# Reading the interface between a minibinder and a Pseudomonas DUF2195 protein

A lone tyrosine supplies the only aromatic ring in this site on a DUF2195 family protein from Pseudomonas. Around it lie strands rich in leucine, valine and glutamine, bordered by polar loops.

The target sequence: MLRTRLLVCLCLLSPLACSAEDIRLDNELADCAAVRLAPLAVQGNLATVEGDVELSKPIGDCACFSALARYTSSVEVEGVEQVLQQGLVNLKTGGKKTLVLASDPALIQGETTILTLSCAPPL

The starting design, a 63-residue minibinder: GLETKDGKYLLEVQNGPKPFSKKEVKKVKKSHREFAKENKDKIKDVEFEVDGNKIYVEFILRQ

Backbone model:
Amino acid sequence: MLRTRLLVCLCLLSPLACSAEDIRLDNELADCAAVRLAPLAVQGNLATVEGDVELSKPIGDCACFSALARYTSSVEVEGVEQVLQQGLVNLKTGGKKTLVLASDPALIQGETTILTLSCAPPL
Amino acid sequence: GLETKDGKYLLEVQNGPKPFSKKEVKKVKKSHREFAKENKDKIKDVEFEVDGNKIYVEFILRQ
Repeated sequence: MLRTRLLVCLCLLSPLACSAEDIRLDNELADCAAVRLAPLAVQGNLATVEGDVELSKPIGDCACFSALARYTSSVEVEGVEQVLQQGLVNLKTGGKKTLVLASDPALIQGETTILTLSCAPPL
Repeated sequence: GLETKDGKYLLEVQNGPKPFSKKEVKKVKKSHREFAKENKDKIKDVEFEVDGNKIYVEFILRQ
């Protein structure tokens, strides 16, 4: 009785500061390009991530049409994957690449972000 | 680096099957303009094309 009401009050006072910065990388080009992700960052109210790309061979050897790759940033909300942004990334050379994941950091806050890397479509 | 094609960095912002509202378009544009301002040493300008449930973003890079 009294415990039930106290628990409700304690839940309202529960902390909050938990930000889950969980990015799952689905690298379809892993035979050609290894990617290490830095922690999530915010630049100009965009959520971004820096990927450090190491090429073992050109991505054309992984059936790409060019040195361009496409990344897709999505979140899973209530069991449904929702794409937030896609972009192109030039993998002619390796090194550090900045990827924009979301137009608002709140879109990925508390969610698992899925980052998929694949060949860019032709044209 | 930021450059992906011909001095540009190209993005496509999606809203699932639902068109972006006017308020959502303004928010997306604002965020990308702020990003361009923070990276003005690399980004000269940003352009947008709104097409229903997609917003194409084109950062124009400095040479």

Every structure and binding outcome here comes from computation, not measurement.

The binder's first strand pairs with the target's backbone at L84, Q86 and L88, while its first helix lies across target Q43 to L46, S103 and D104. Mutations are always in the binder, and each variant is built on and compared with the current lead, the best design so far.

## The paired strand and the helix beside it

Problem: What does Y9I do in the binder's first strand?

Solution: Computed binding goes down. Y9 rests against target V100 and hydrogen-bonds to Y71 and the backbone of T98 and V100. Isoleucine holds no steady contact, probably because it lacks the ring's reach.

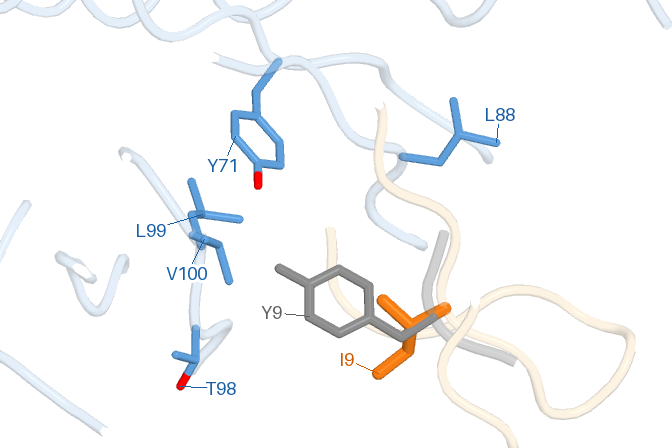
Y9I near target Y71, T98 and V100, with the old side chain gray, the new one orange and target residues blue. In every panel, a dashed line is a polar contact in that particular model; the text goes by what most predictions agree on, which may be fewer bonds.

Problem: How does the helix respond to S31N with F35L?

Solution: The variant is a far poorer predicted binder. In the lead, S31 touches target N45 and L46 and bonds to the S103 backbone, while F35 covers target Q43 and L46. The variant cannot be placed reliably. Crowding at 31 or lost surface at 35 could be responsible.

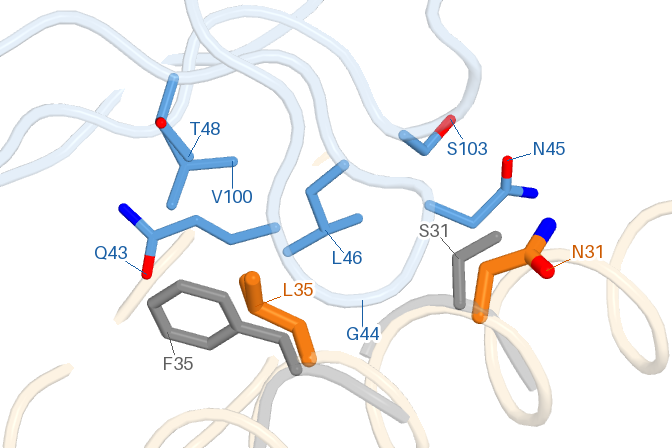
S31N and F35L, laid onto the earlier pose, with target Q43, N45, L46 and S103.

Problem: What follows from V13G in the strand?

Solution: Computed binding drops sharply. V13 sits against target Q85, and with glycine no convincing complex emerges. Glycine removes the side chain and loosens the backbone, either of which might upset strand pairing.

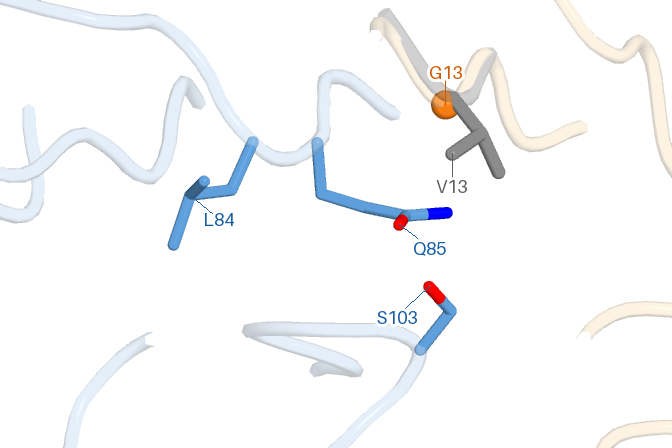
V13G beside target L84, Q85 and S103.

Problem: How do Y9E and F35L fare together?

Solution: They are expected to reduce affinity. L35 still meets target Q43 and L46, but E9 only grazes target L88, giving up the tyrosine's contacts. Binder G1 and N39 also lose hydrogen bonds to target K96 and Q43, respectively. Position 9 is a plausible culprit, though leucine may contribute.

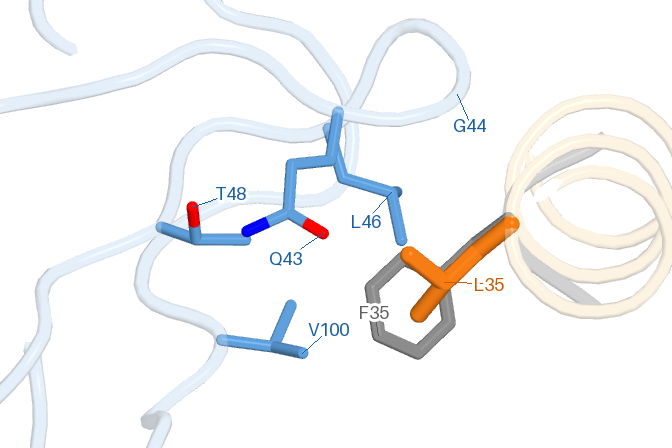
F35L with target Q43, G44 and L46.

Problem: What about L11Y and Q14L, both in the strand?

Solution: Computed binding is essentially unchanged, so the starting design remains the current lead. Y11 keeps the contact with target V100 and adds Q85. L14 retains the backbone bond to target L84 and extends its packing from V83 to L84 and Q86. Losses elsewhere, including binder L10's backbone bond to target L88, may offset these additions.

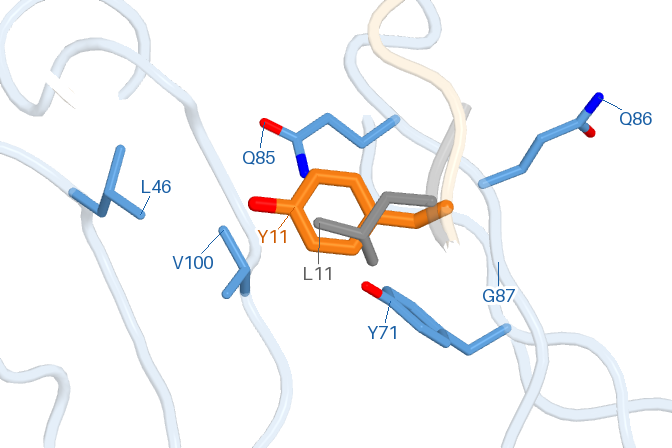
L11Y among target Y71, Q85 and V100.

Problem: Where does L2K with V13A leave the design?

Solution: The pair is expected to hurt badly. L2, in the opening loop, only brushes target T98, whereas V13 leans on target Q85. No reliable binding arrangement remains. The glycine result points toward the shortened side chain at 13, without clearing lysine.

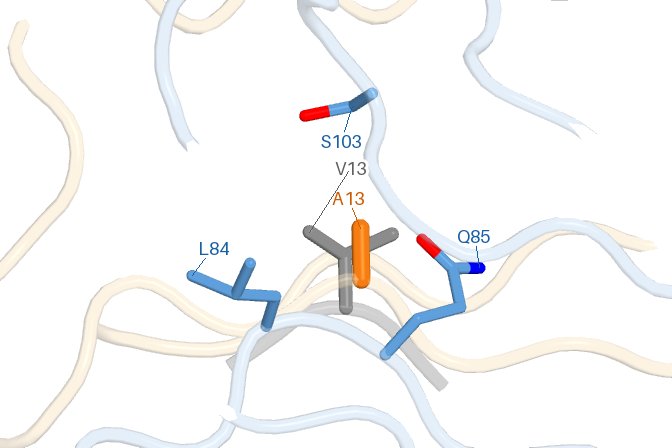
V13A next to target L84, Q85 and S103.

Problem: What is the effect of L11V alone?

Solution: It makes a poorer predicted binder. Leucine reaches target V100, while valine touches Q85 instead. Both are hydrophobic, so the shorter reach is the likely cost, consistent with the longer tyrosine having kept that V100 contact.

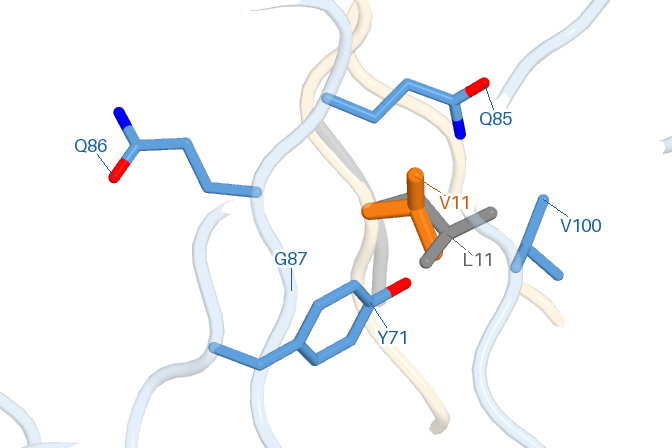
L11V with target Y71, Q85 and V100.

Problem: What happens when E12Q removes a charge from the strand?

Solution: Computed binding goes up, and this variant becomes the current lead. Position 12 keeps the same backbone bond to target Q86, so its own contacts do not explain the gain. Elsewhere, binder T4, Q14 and H32 gain hydrogen bonds to target N90, Q86 and Q85, respectively. Binder Y9 loses its bonds to target Y71 and V100, suggesting that those are dispensable.

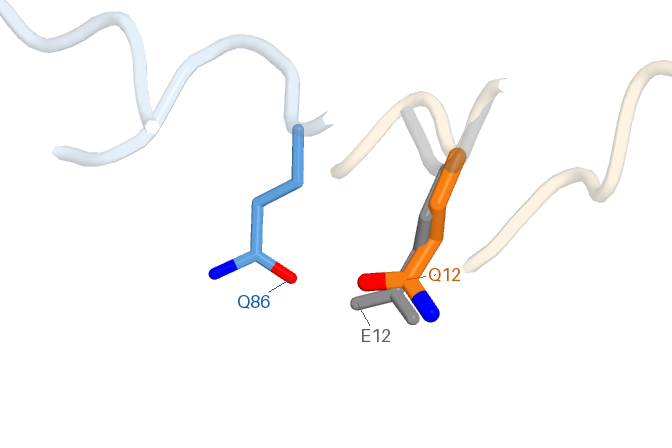
E12Q opposite target Q86.

## The opening loop and its neighbours at the interface

Problem: How does the combination of L2F, Y9W and Q14N perform?

Solution: It is expected to enhance affinity, and all three mutations join E12Q in the current lead. F2 lies against target T98, as leucine did. W9 trades a hydrogen bond to the target's T98 backbone for packing against T98 and V100. N14 keeps the contacts with target V83 and L84 but drops the bond to Q86, and binder K5 now meets target L123. Broader aromatic cover may suit the methyl groups of threonine and valine, although no single mutation can take the credit.

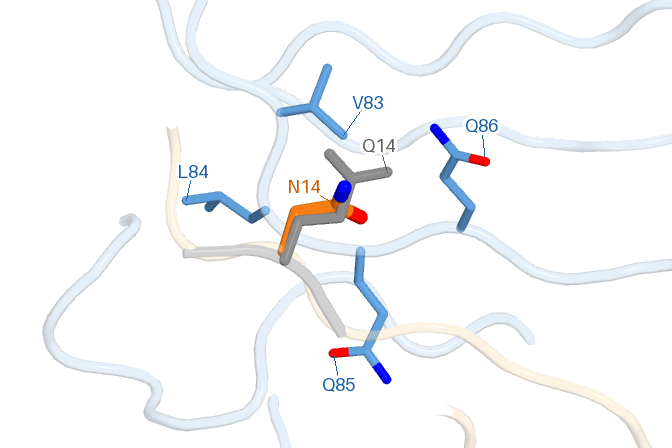
Q14N alongside target V83, L84 and Q86.

Problem: What comes of F2D, L11I and Q12E?

Solution: Computed binding falls. D2 leaves target T98 for a salt bridge with K97, I11 touches target Q85 as well as V100, and E12 engages target Q86 more closely. However, binder G1, T4 and K5 lose contacts with target K96, N90 and L123. A loosened loop may outweigh the new contacts, and Q12E also undoes an earlier gain.

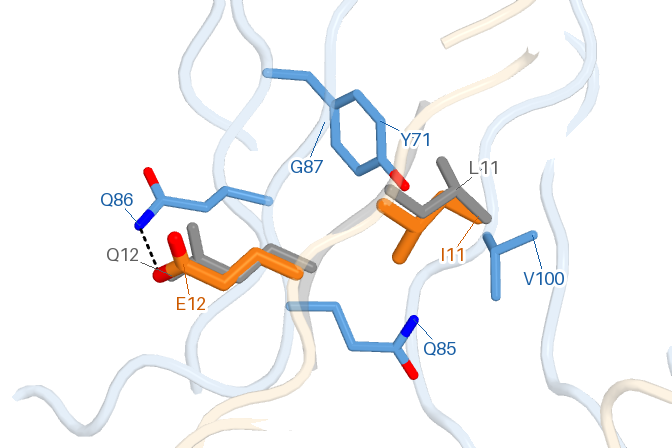
L11I and Q12E with target Q85, Q86 and V100.

Problem: What if E3K and T4A in the loop accompany E34P in the helix?

Solution: This is a much poorer predicted binder. K3 loses glutamate's faint contact with target N90. A4 still touches target L88 but lacks T4's hydrogen bonds to L88 and N90. P34 merely skims target G44 and N45, where glutamate rested on G44. Proline also tends to distort helices, so both regions may suffer.

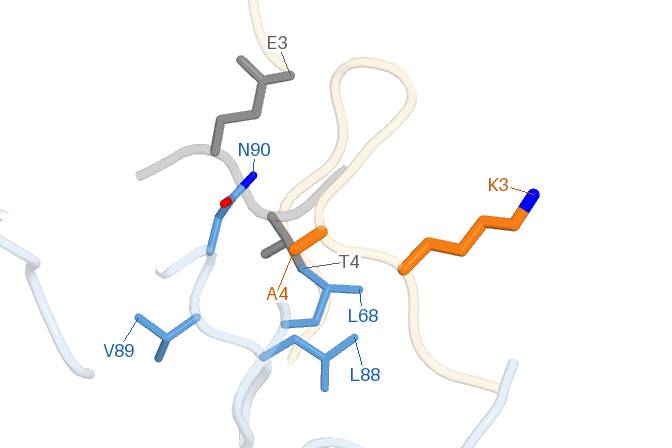
T4A and E3K near target L88, V89 and N90.

Problem: How do L11N, V13I and H32N affect the design?

Solution: They are expected to reduce affinity greatly. In the lead, L11 contacts target V100, V13 lightly touches target L84, Q85 and S103, and H32 bridges target L46 and Q85. The variant has no dependable placement. A polar asparagine may be a poor partner for V100, but the three effects cannot be separated.

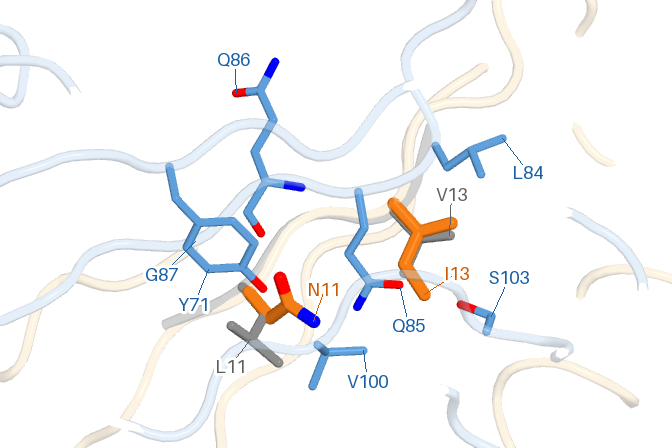
L11N and V13I, superimposed on the earlier pose, with target L84, Q85, V100 and S103.

## The helix face and the adjoining strand

Problem: What results from V13H, E34K and E38D?

Solution: Computed binding goes far down. The lead's E34 lies on target G44, and its E38 hydrogen-bonds to that glycine's backbone. The variant reverses one charge, shortens the other side chain and puts a polar ring at 13. Without a trustworthy complex, the cause stays open.

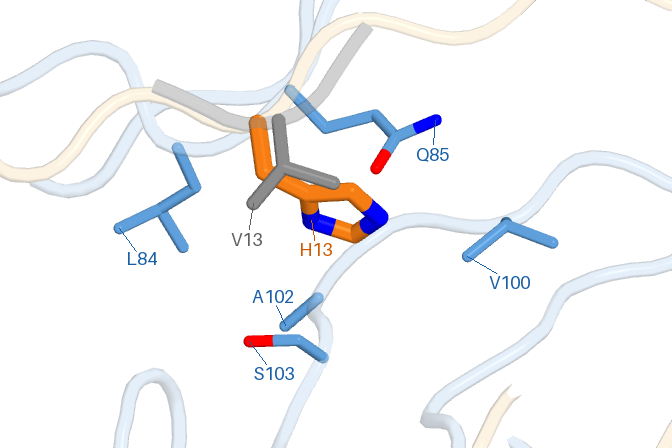
V13H among target L84, Q85, V100 and S103.

Problem: How do the adjacent helix mutations K27D and V28Y play out?

Solution: They give a better predicted binder, and both enter the current lead. D27 gives up lysine's salt bridge to target D104 and has no lasting contact. Y28 settles against target S103, which valine hardly reached. The larger ring may more than repay the lost salt bridge, though neither mutation is tested alone.

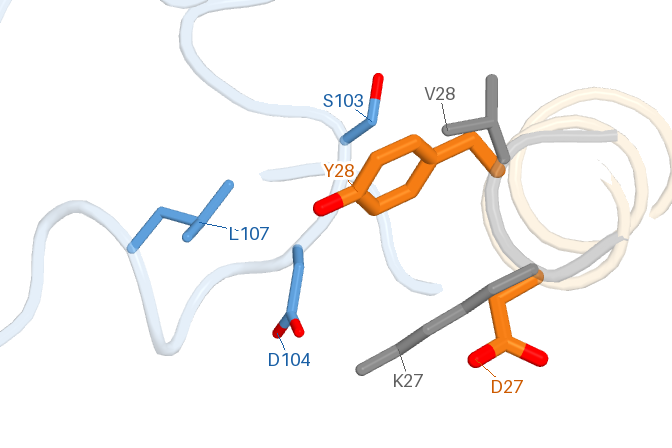
V28Y and K27D beside target S103, D104 and L107.

Problem: What do Q12R, F35D and E38P do together?

Solution: They are expected to hurt severely. The lead uses these positions to pair with target Q86, cover Q43 and L46, and bond to G44. The variant finds no clear docking position. Plausible causes include a charge beside the target's hydrophobic L46 and a proline in the helix.

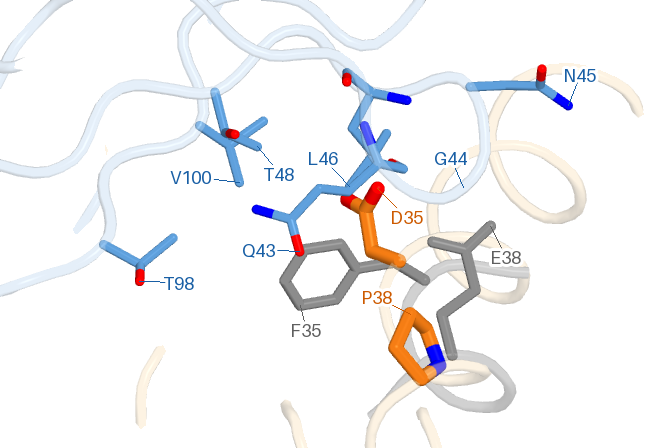
F35D and E38P, overlaid on the earlier pose, with target Q43, G44 and L46.

Problem: How does L10F with E34Q compare?

Solution: Computed binding falls steeply. L10 both packs against target L88 and pairs with its backbone, while E34 contacts target G44. The variant's placement is uncertain, leaving either the bulkier ring or the lost charge as a possible cause.

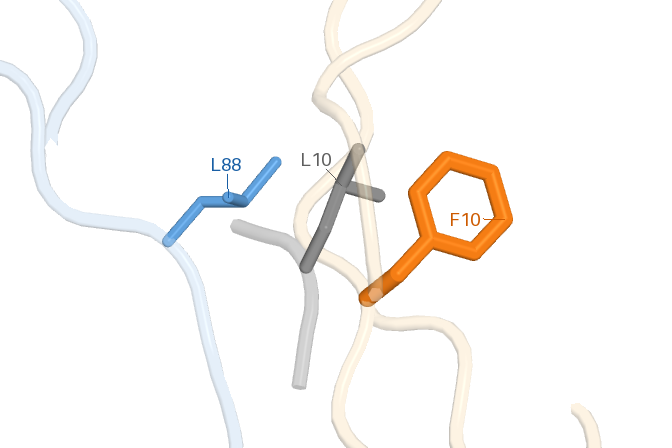
L10F beside target L88.

Problem: What does E34W do by itself?

Solution: It is expected to reduce affinity substantially. Glutamate fits against target G44, whereas tryptophan yields no credible complex. That modest contact does not readily explain so large a loss. Proline, lysine and glutamine here also appear in much poorer variants, so glutamate's charge or its support of the helix may matter.

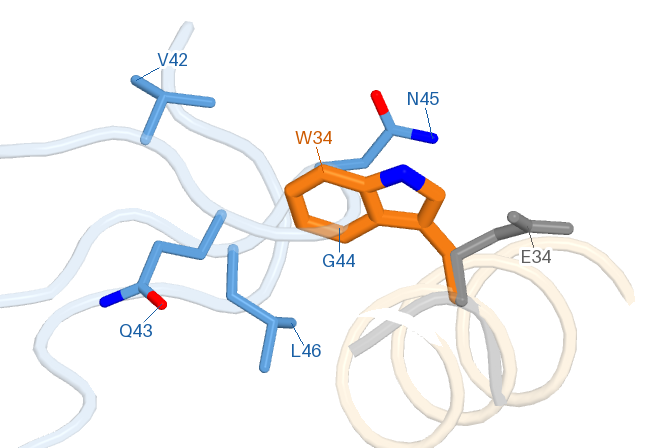
E34W, placed on the earlier pose, near target Q43, G44 and N45.

## What this target wants

The best design carries L2F, Y9W, E12Q, Q14N, K27D and V28Y. It is a far better predicted binder than the start, with a confidently modelled interface.

Its sequence: GFETKDGKWLLQVNNGPKPFSKKEVKDYKKSHREFAKENKDKIKDVEFEVDGNKIYVEFILRQ

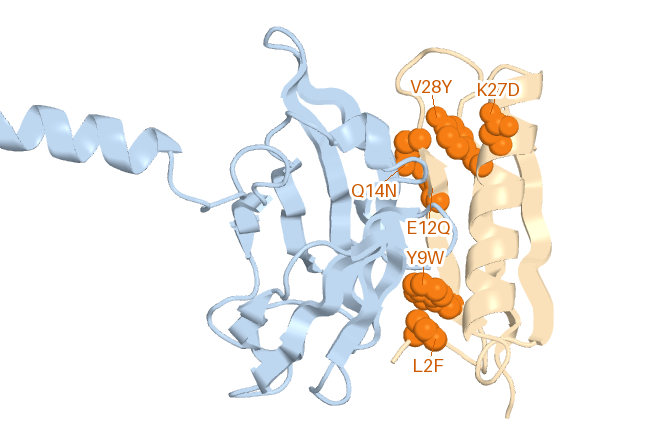
The whole final complex, with the target pale blue, the binder pale orange and the mutated side chains as orange spheres.

The predictions favor a binder strand whose positions 10, 12 and 14 pair with the backbone of target L88, Q86 and L84. Neutral glutamine is preferred over glutamate at 12, the only gain traced to a single mutation. Beside that pairing, they favor a large aromatic at 9, a hydrophobic side chain at 11 long enough to reach target V100, and valine at 13.

In the best design's loop, F2 covers target T98 and T4 bonds to target L88 and N90. Along its helix, Y28 meets target S103, the small S31, polar H32 and aromatic F35 gather around target L46, and glutamates at 34 and 38 engage target G44.

The clearest changes to avoid, on these predictions, are isoleucine at 9, valine at 11, glycine at 13 and tryptophan at 34. Combined variants also caution against helix prolines and against replacing hydrophobic contacts with short polar or charged side chains, even when a new salt bridge appears.